# Shaping a minibinder against an Actinomyces OmpA-like protein

The target is an OmpA-like domain-containing protein from Actinomyces.

Target sequence: MMPIEAPTLPDLQCVPNGDGSCTATLDSDTLFDTGKATLTAEAMTIVDQLAKTVRSQSAYVQLVGHADGQGDHASNQMLSEHRANSIKQALIERGIADTAISTCGVGDTGAAPQQDDQSFRRVDALIAKSKPSSCPAR

Starting binder sequence: SRVELRNAIFEMQMKAKDPELLRLLREVFKAFSEGDYRRAYRDLQKAKRFMADHGIPFGDDGRKMEAGLRELAQ

Predicted complex (target, then binder):
Amino acid sequence: MMPIEAPTLPDLQCVPNGDGSCTATLDSDTLFDTGKATLTAEAMTIVDQLAKTVRSQSAYVQLVGHADGQGDHASNQMLSEHRANSIKQALIERGIADTAISTCGVGDTGAAPQQDDQSFRRVDALIAKSKPSSCPAR
Amino acid sequence: SRVELRNAIFEMQMKAKDPELLRLLREVFKAFSEGDYRRAYRDLQKAKRFMADHGIPFGDDGRKMEAGLRELAQ
């Protein structure tokens, strides 16, 4: 199976995973306003480029939402799930089949409690030629 | 739009104080996120009945979800 080529995007790079897939890290501070899961206008360029990559390579994409440790765990879980779904819906609007996209949120898993950590404010887009397995356990 | 529906579900989940209501709304979102809009609509009707039985207003977000899911389920 041929590896997914890393897309050239202004604000992200798709890092190879060693198995023919790659992961693009999408910065939530660019994609969303604080505490919100509705995509900003600035996010649309990133979503356009992601959609082009998925379409051009006939790839599957798994979107995994994260949160940092600020706020309570239940709210962070819901926020991370909805942020991943927002990106999915925007990809569907751009012609990506629903069946090619999976989403999940892992909330603040791995983040230090009450820590403002930008590296945890992200959505990871796993781009692969085979349908990814189910999302990681929360 | 699906964007508005997702946000309406999110707002209702964040406001839900009753654990059973939250469970019902999470089932709506699960079906929605899987693209199963007929099931999402049926699950929303369960949440709507629960809200009516407990004096919780369905609200503008509920009405948006109901109308939008009905359309997507067709």
């Amino acid at each position: 199976m041929m590896p997914i080529e890393a897309p050239t995007l202004p604000d992200l790079q798709c890092v190879p995973n060693g198995d023919g897939s790659c992961t693009a890290t999408l910065d939530s501070d660019t994609l969303f306003d604080t505490g919100k899961a509705t995509l900003t206008a600035e996010a649309m360029t990133i979503v356009d480029q992601l959609a082009k990559t998925v379409r051009s390579q006939s790839a599957y994409v798994q979107l995994v939402g994260h949160a940092d440790g600020q706020g309570d765990h239940a709210s962070n879980q819901m926020l991370s799930e909805h942020r991943a779904n927002s990106i999915k819906q925007a990809l569907i609007e751009r012609g990506i089949a629903d069946t090619a996209i999976s989403t999940c949120g892992v909330g603040d898993t791995g983040a230090a409690p009450q820590q403002d950590d930008q590296s945890f404010r992200r959505v990871d887009a796993l781009i692969a030629k085979s349908k990814p397995s189910s999302c990681p356990a929360r | 739009s699906r964007v508005e529906l997702r946000n309406a579900i999110f707002e209702m989940q964040m406001k839900a104080k009753d654990p059973e209501l939250l469970r019902l709304l999470r089932e709506v979102f699960k079906a929605f996120s899987e693209g199963d809009y007929r099931r999402a609509y049926r699950d929303l009707q369960k949440a709507k009945r629960f809200m009516a039985d407990h004096g919780i207003p369905f609200g503008d977000d509920g009405r948006k979800m109901e109308a939008g899911l009905r359309e997507l389920a067709q």

All structures and binding outcomes here are computed predictions, untested by experiment.

## Helix 2 and the target surface around E81

The first mutant carries F29Y, on binder helix 2. In the starting design, which serves as the parent, F29 rests against target residues E81, H82 and N85. Relative to the parent, F29Y is predicted to bind far worse and is dropped. The mutant has no reliable placement on the target. Tyrosine adds only a hydroxyl, so the site may lack room or a polar partner at the ring's tip.

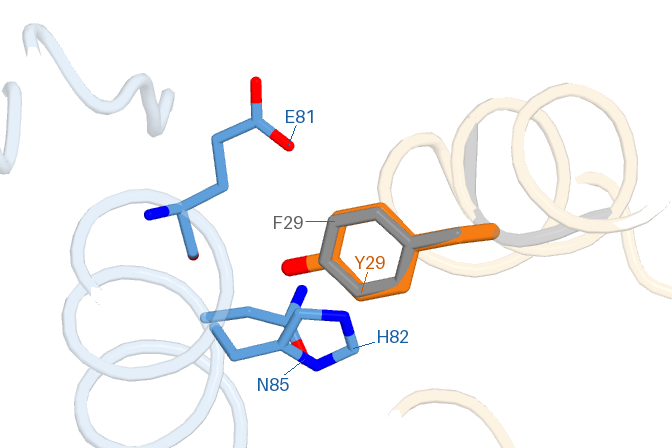
F29Y laid onto the parent's pose, with the old side chain gray, the new one orange and target E81, H82 and N85 blue. These views use one predicted model apiece and draw its polar contacts as dashes; some don't hold up in repeat predictions, and the text doesn't count them.

F29V trades the same ring, with its contacts to target E81, H82 and N85, for a short, branched side chain. The bottom line is much poorer predicted binding, and F29 stays. Again no dependable complex emerges. Valine is hydrophobic but probably too small to cover the surface that phenylalanine spans.

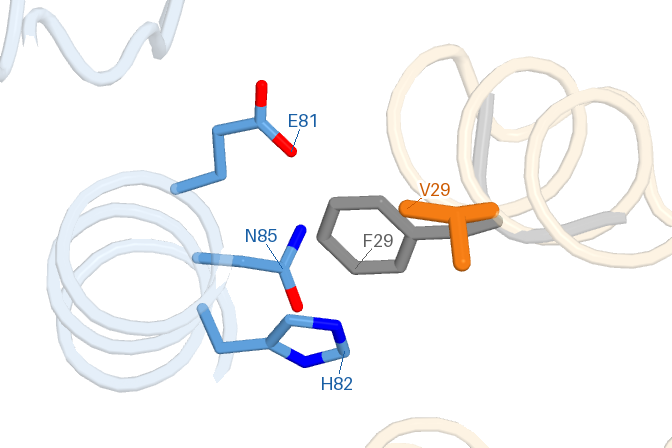
F29V laid onto the parent's pose beside target E81, H82 and N85.

R26K alters the helix 2 arginine that forms a salt bridge with target E81. This variant shows poorer predicted binding and is set aside. Its position on the target is uncertain. Since lysine keeps the positive charge, arginine's reach or its broad guanidinium group may matter as well.

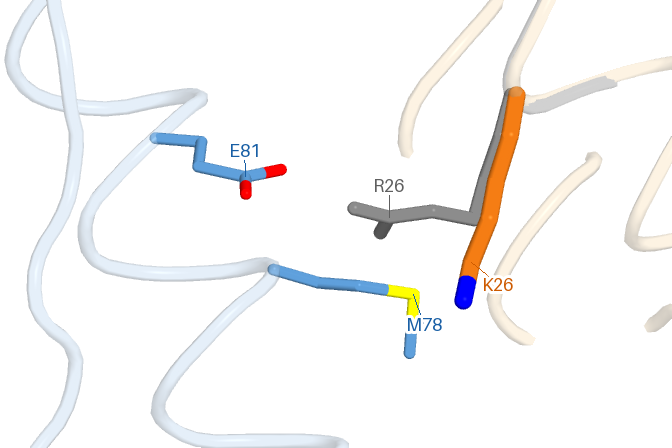
R26K with target M78 and E81.

## The binder's N-terminus and the end of helix 2

R2L+G35T changes two binder sites: R2 on helix 1, which lies against target Q89, and G35 in the loop after helix 2, which has no lasting target contact. In the prediction, the pair helps binding, and this mutant becomes the parent. L2 only grazes Q89, while T35 meets target D98 and hydrogen-bonds to it. That new anchor is a plausible cause, but the effects of the two mutations cannot be separated here.

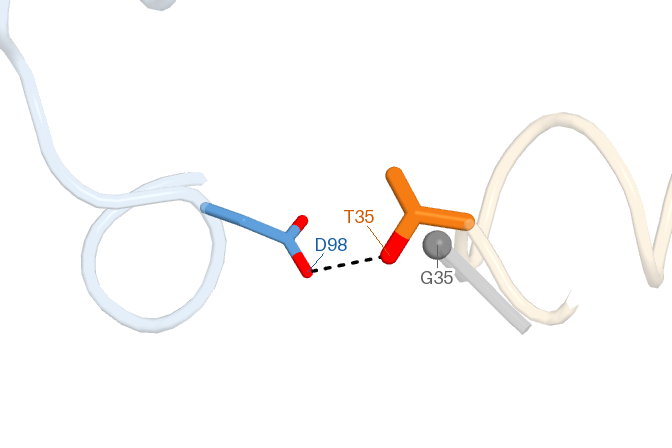
The binder's G35T mutation beside target D98.

F29Y+S33T alters the ring facing target E81, H82 and N85 along with the helix 2 serine linked to target K88 by a backbone hydrogen bond. Introducing both sharply decreases predicted affinity, so neither is kept. No trustworthy binding arrangement is found. F29Y alone already carries a large penalty, so this says little about threonine.

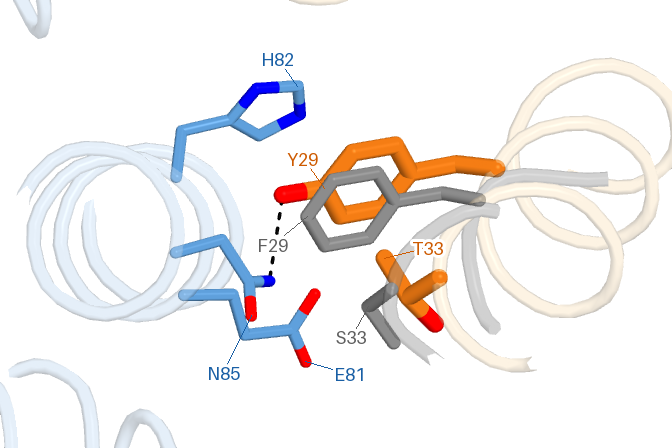
F29Y+S33T with target E81, H82 and N85.

E34D shortens an acidic helix 2 residue that just brushes target K88. Per the model, it probably impairs recognition severely, and the parent keeps E34. D34 lightly touches target K88 and D98, and binder S33 gains hydrogen bonds to target N85 and T103. These contacts do not explain the loss, although aspartate's lower helix propensity might contribute.

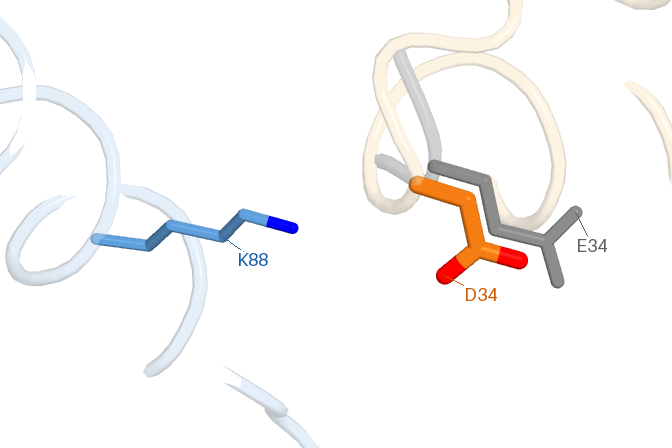
E34D beside target K88.

S33K puts a long, positive side chain in place of the serine whose backbone hydrogen-bonds to target K88. Compared with the parent, it is expected to bind far worse and is discarded. The mutant cannot be placed with confidence. Crowding or repulsion from K88 could be responsible.

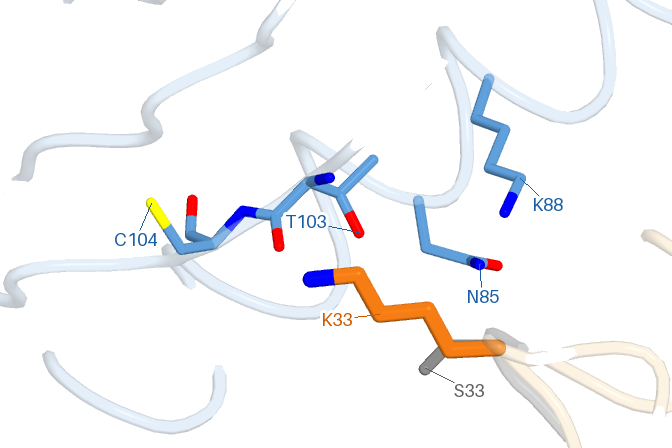
S33K laid onto the parent's pose among target N85, K88, T103 and C104.

## The patch around target H82 and N85

F29H sets a smaller, polar ring where phenylalanine meets target E81, H82 and N85. The computed verdict is much poorer binding, and F29 remains. No convincing pose results. Together with tyrosine and valine, histidine suggests that this site needs both the shape and the nonpolar character of a phenyl ring.

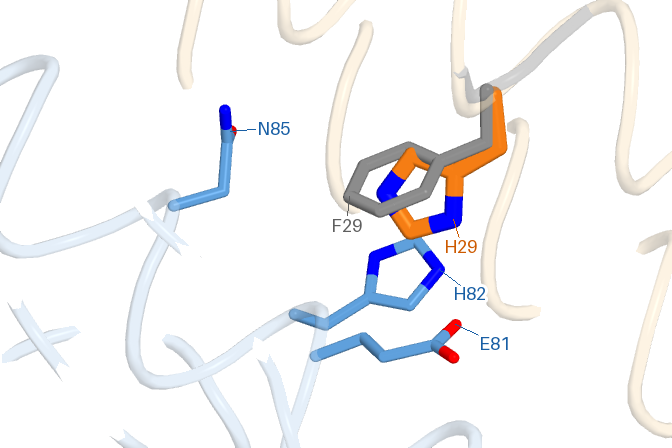
F29H laid onto the parent's pose beside target E81, H82 and N85.

R6F+Q13E changes two helix 1 residues. R6 lies against target A37, N85 and S86 and hydrogen-bonds to T38, H82 and S86, while Q13 touches target M78 and hydrogen-bonds to H82. The variant shows poorer modelled binding and is not carried forward. F6 contacts target H82, N85, S86 and Q89 without hydrogen bonds, and E13 keeps glutamine's contacts. Binder L2 gains target I92 and E93, but binder I9, F10 and M14 lose their respective contacts with H82, M78 and S75. Helix 1 may sit differently, though this pair alone cannot show which mutation is responsible.

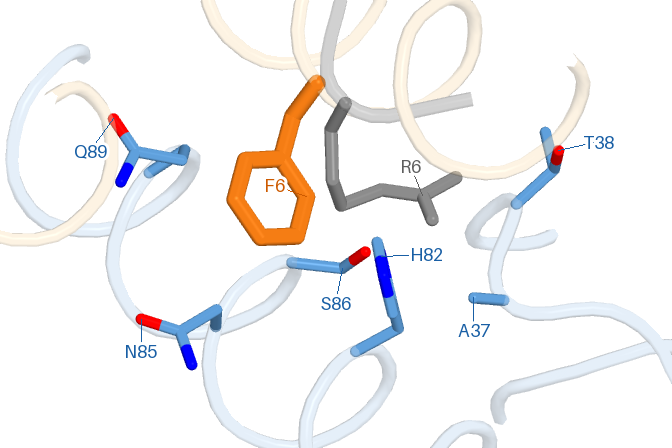
R6F among target A37, T38, H82, N85, S86 and Q89.

R6Y replaces that same arginine, the hydrogen-bond partner of target T38, H82 and S86, with tyrosine. When evaluated computationally, it hurts binding badly, and the parent stands. The complex has no well-defined arrangement. A rigid ring probably fits this polar patch poorly, even with a hydroxyl attached.

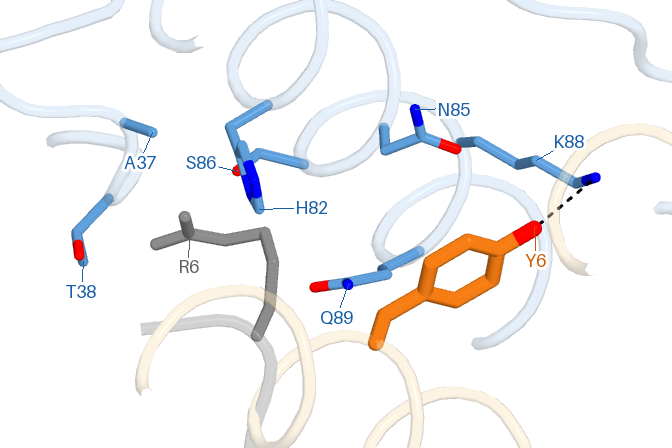
R6Y among target A37, T38, H82, N85, S86, K88 and Q89.

R6N places a short, neutral amide where arginine reaches from target H82, N85 and S86 to the loop residues A37 and T38. Introducing it increases predicted affinity, making this mutant the parent. N6 hydrogen-bonds to the backbone of target H82 and to N85 and S86. Binder L2 also settles against target Q89 and E93, with a backbone hydrogen bond to E93. A compact side chain that both donates and accepts hydrogen bonds seems to let helix 1 sit snugly on the target helix.

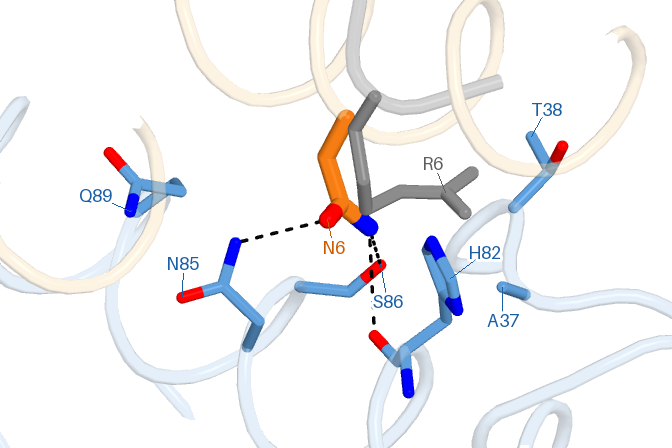
R6N among target A37, T38, H82, N85, S86 and Q89.

## The loop facing target D98

T35V swaps a hydroxyl for a methyl in the binder loop residue that touches and hydrogen-bonds to target D98. According to the model, recognition is probably about the same, and T35 is retained. V35 still touches D98 without the hydrogen bond, while binder N7 meets target T38 and binder Y37 hydrogen-bonds to target Q89. Either the shared branched shape matters more than the hydroxyl, or the new contacts compensate.

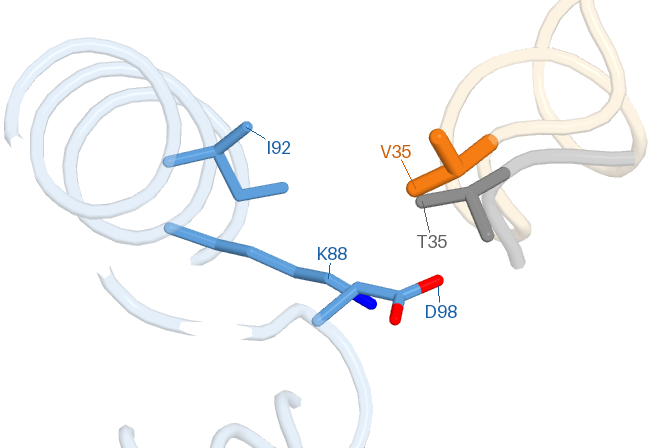
T35V with target K88, I92 and D98.

## The surface around target M78

Q13E, now on its own, adds a negative charge where glutamine touches target M78 and hydrogen-bonds to H82. Relative to the parent, it is predicted to bind better and is carried forward. E13 keeps the hydrogen bond and now lies against H82, while binder R26 gains contact with M78. A carboxylate may be a stronger partner for the histidine. The result also points to R6F as the likely liability in the earlier pair, although the parent has since changed.

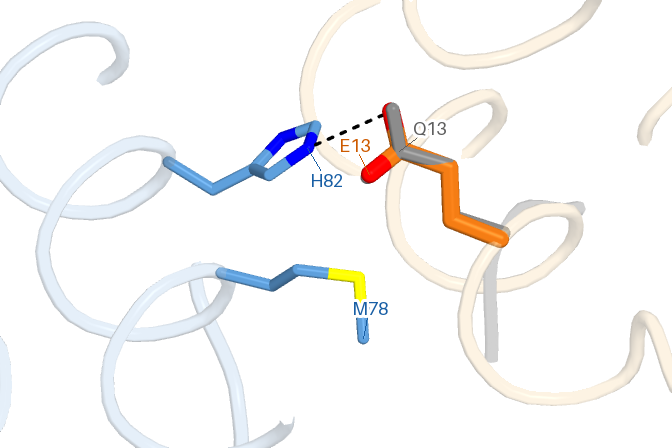
Q13E with target M78 and H82.

R26Y replaces the arginine that now rests on target M78 as well as forming a salt bridge with E81. The upshot is poorer predicted binding, so R26 stays. Y26 touches and hydrogen-bonds to E81, and binder E13 and M14 pick up contact with M78. A neutral hydrogen bond apparently cannot replace the salt bridge. Taken with R26K, this suggests that both charge and geometry count.

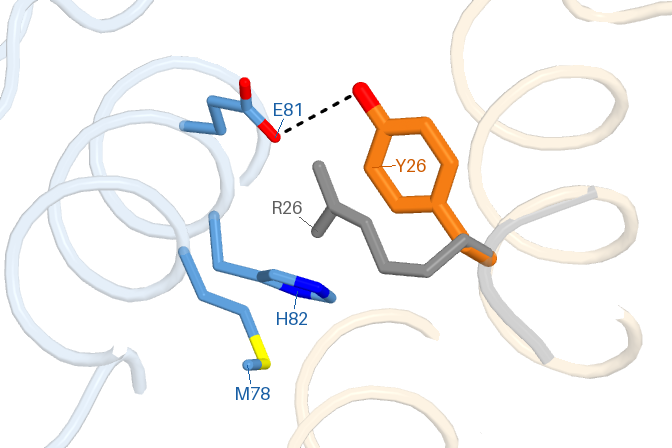
R26Y with target M78, E81 and H82.

F10H+E13F alters neighboring turns of helix 1, where F10 covers target A37, L79 and H82 and E13 touches and hydrogen-bonds to H82. The variant shows far poorer computed binding and is dropped. H10 hydrogen-bonds to target H82 and the backbone of the target's G35, but leaves L79. F13 lies against M78 and H82 with no hydrogen bond. Binder N6 also loses a hydrogen bond to H82, and binder R26 loses M78. Reversing the polar and nonpolar roles probably mismatches this surface, though neither mutation is isolated.

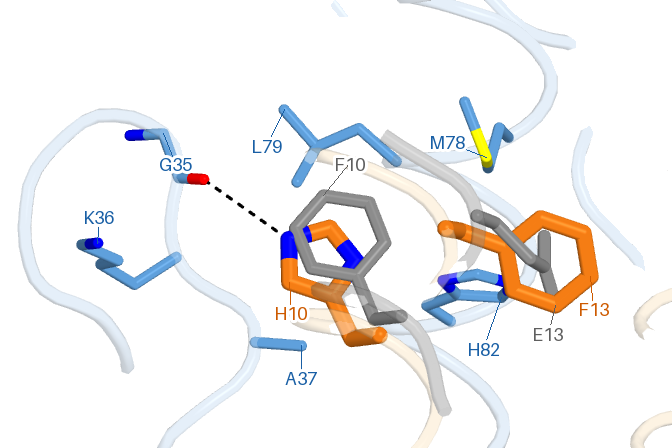
F10H+E13F with target G35, K36, A37, M78, L79 and H82.

## Helix 4, behind the interface

M65L changes a residue on binder helix 4 that has no persistent target contact. On evaluation, it helps predicted binding and joins the parent. L65 makes no steady contact either, but binder I9 now rests against target H82. Direct contacts cannot explain the gain. Leucine may adjust the binder's internal packing and so present helix 1 more favorably.

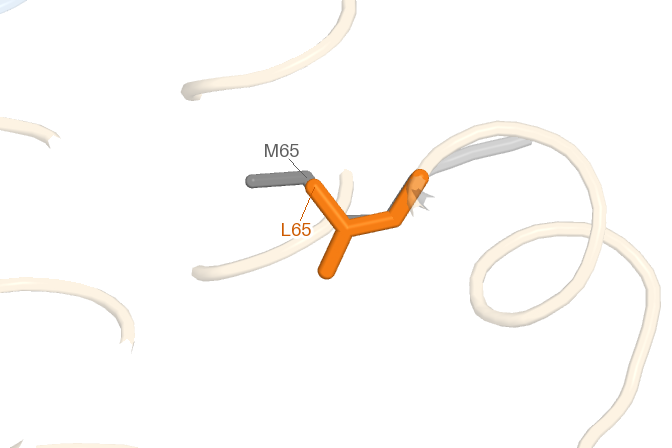
M65L, with no target residue close enough to be drawn.

## Side chains near target N85 and Q89

F32L removes a helix 2 ring that leans on target Q89. Introducing leucine greatly decreases expected affinity, and F32 is kept. L32 scarcely reaches Q89, while binder N6 loses a backbone hydrogen bond with target H82 and binder I9 loses its H82 contact. These changes on helix 1 suggest that the ring also helps hold the two binder helices in register.

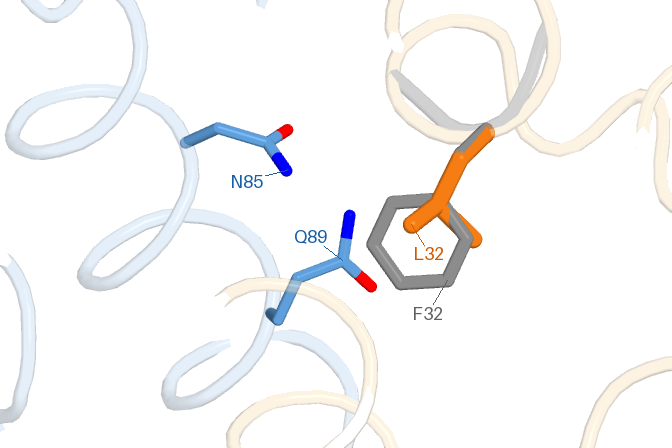
F32L with target N85 and Q89.

N6F substitutes a phenyl ring for the binder amide that hydrogen-bonds to target H82, N85 and S86. Per the model, it probably impairs recognition greatly, and N6 stays. F6 touches those residues and Q89 but forms no hydrogen bonds. Binder F10 gains target K36 and binder S33 hydrogen-bonds to N85, while binder L2 and V3 lose target Q89 and L39, respectively. The ring likely sacrifices the polar network and displaces the start of helix 1.

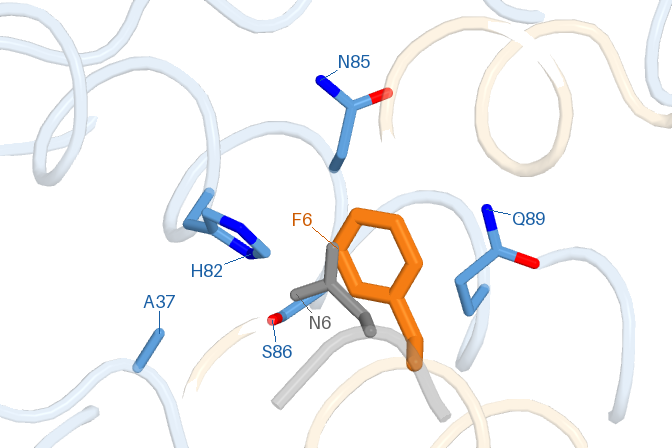
N6F among target A37, H82, N85, S86 and Q89.

## The whole interface

The best design carries R2L+R6N+Q13E+G35T+M65L. It is predicted to bind far better than the starting design, with a confidently modelled interface.

Final binder sequence: SLVELNNAIFEMEMKAKDPELLRLLREVFKAFSETDYRRAYRDLQKAKRFMADHGIPFGDDGRKLEAGLRELAQ

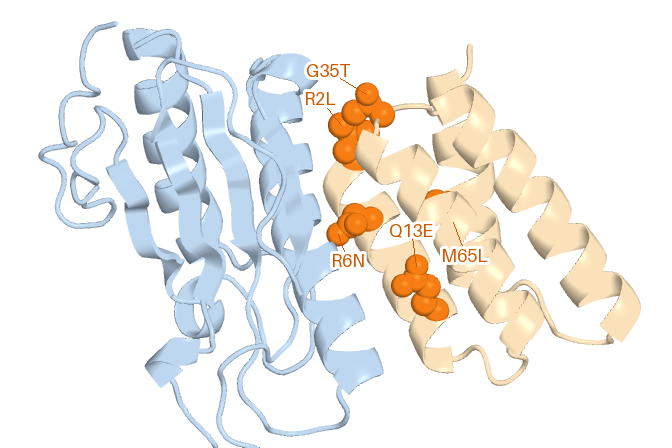
The final complex, with the target pale blue, the binder pale orange and side chains that differ from the start as orange spheres.

The predictions favor a binder whose first two helices grip the target helix from M78 to E93, centered on H82. On helix 1, they prefer a compact amide at position 6 for target H82, N85 and S86, and a carboxylate at position 13 for H82. Between them, binder F10 covers target M78, L79 and H82, though its contribution is not tested alone. On helix 2, they favor arginine at 26 for target E81, phenylalanine at 29 against E81, H82 and N85, phenylalanine at 32 against Q89, and a small serine at 33 beside K88.

Around that center, binder position 35 accepts threonine or valine against target D98, and L2, adopted together with T35, lies along target Q89, I92 and E93. Positions with little or no target contact matter too, with glutamate preferred over aspartate at 34 and leucine over methionine at 65.

The predictions argue against aromatic rings at binder position 6, lysine or tyrosine at 26, smaller or more polar replacements at 29, leucine at 32, lysine at 33, and exchanging the nonpolar and polar roles of positions 10 and 13.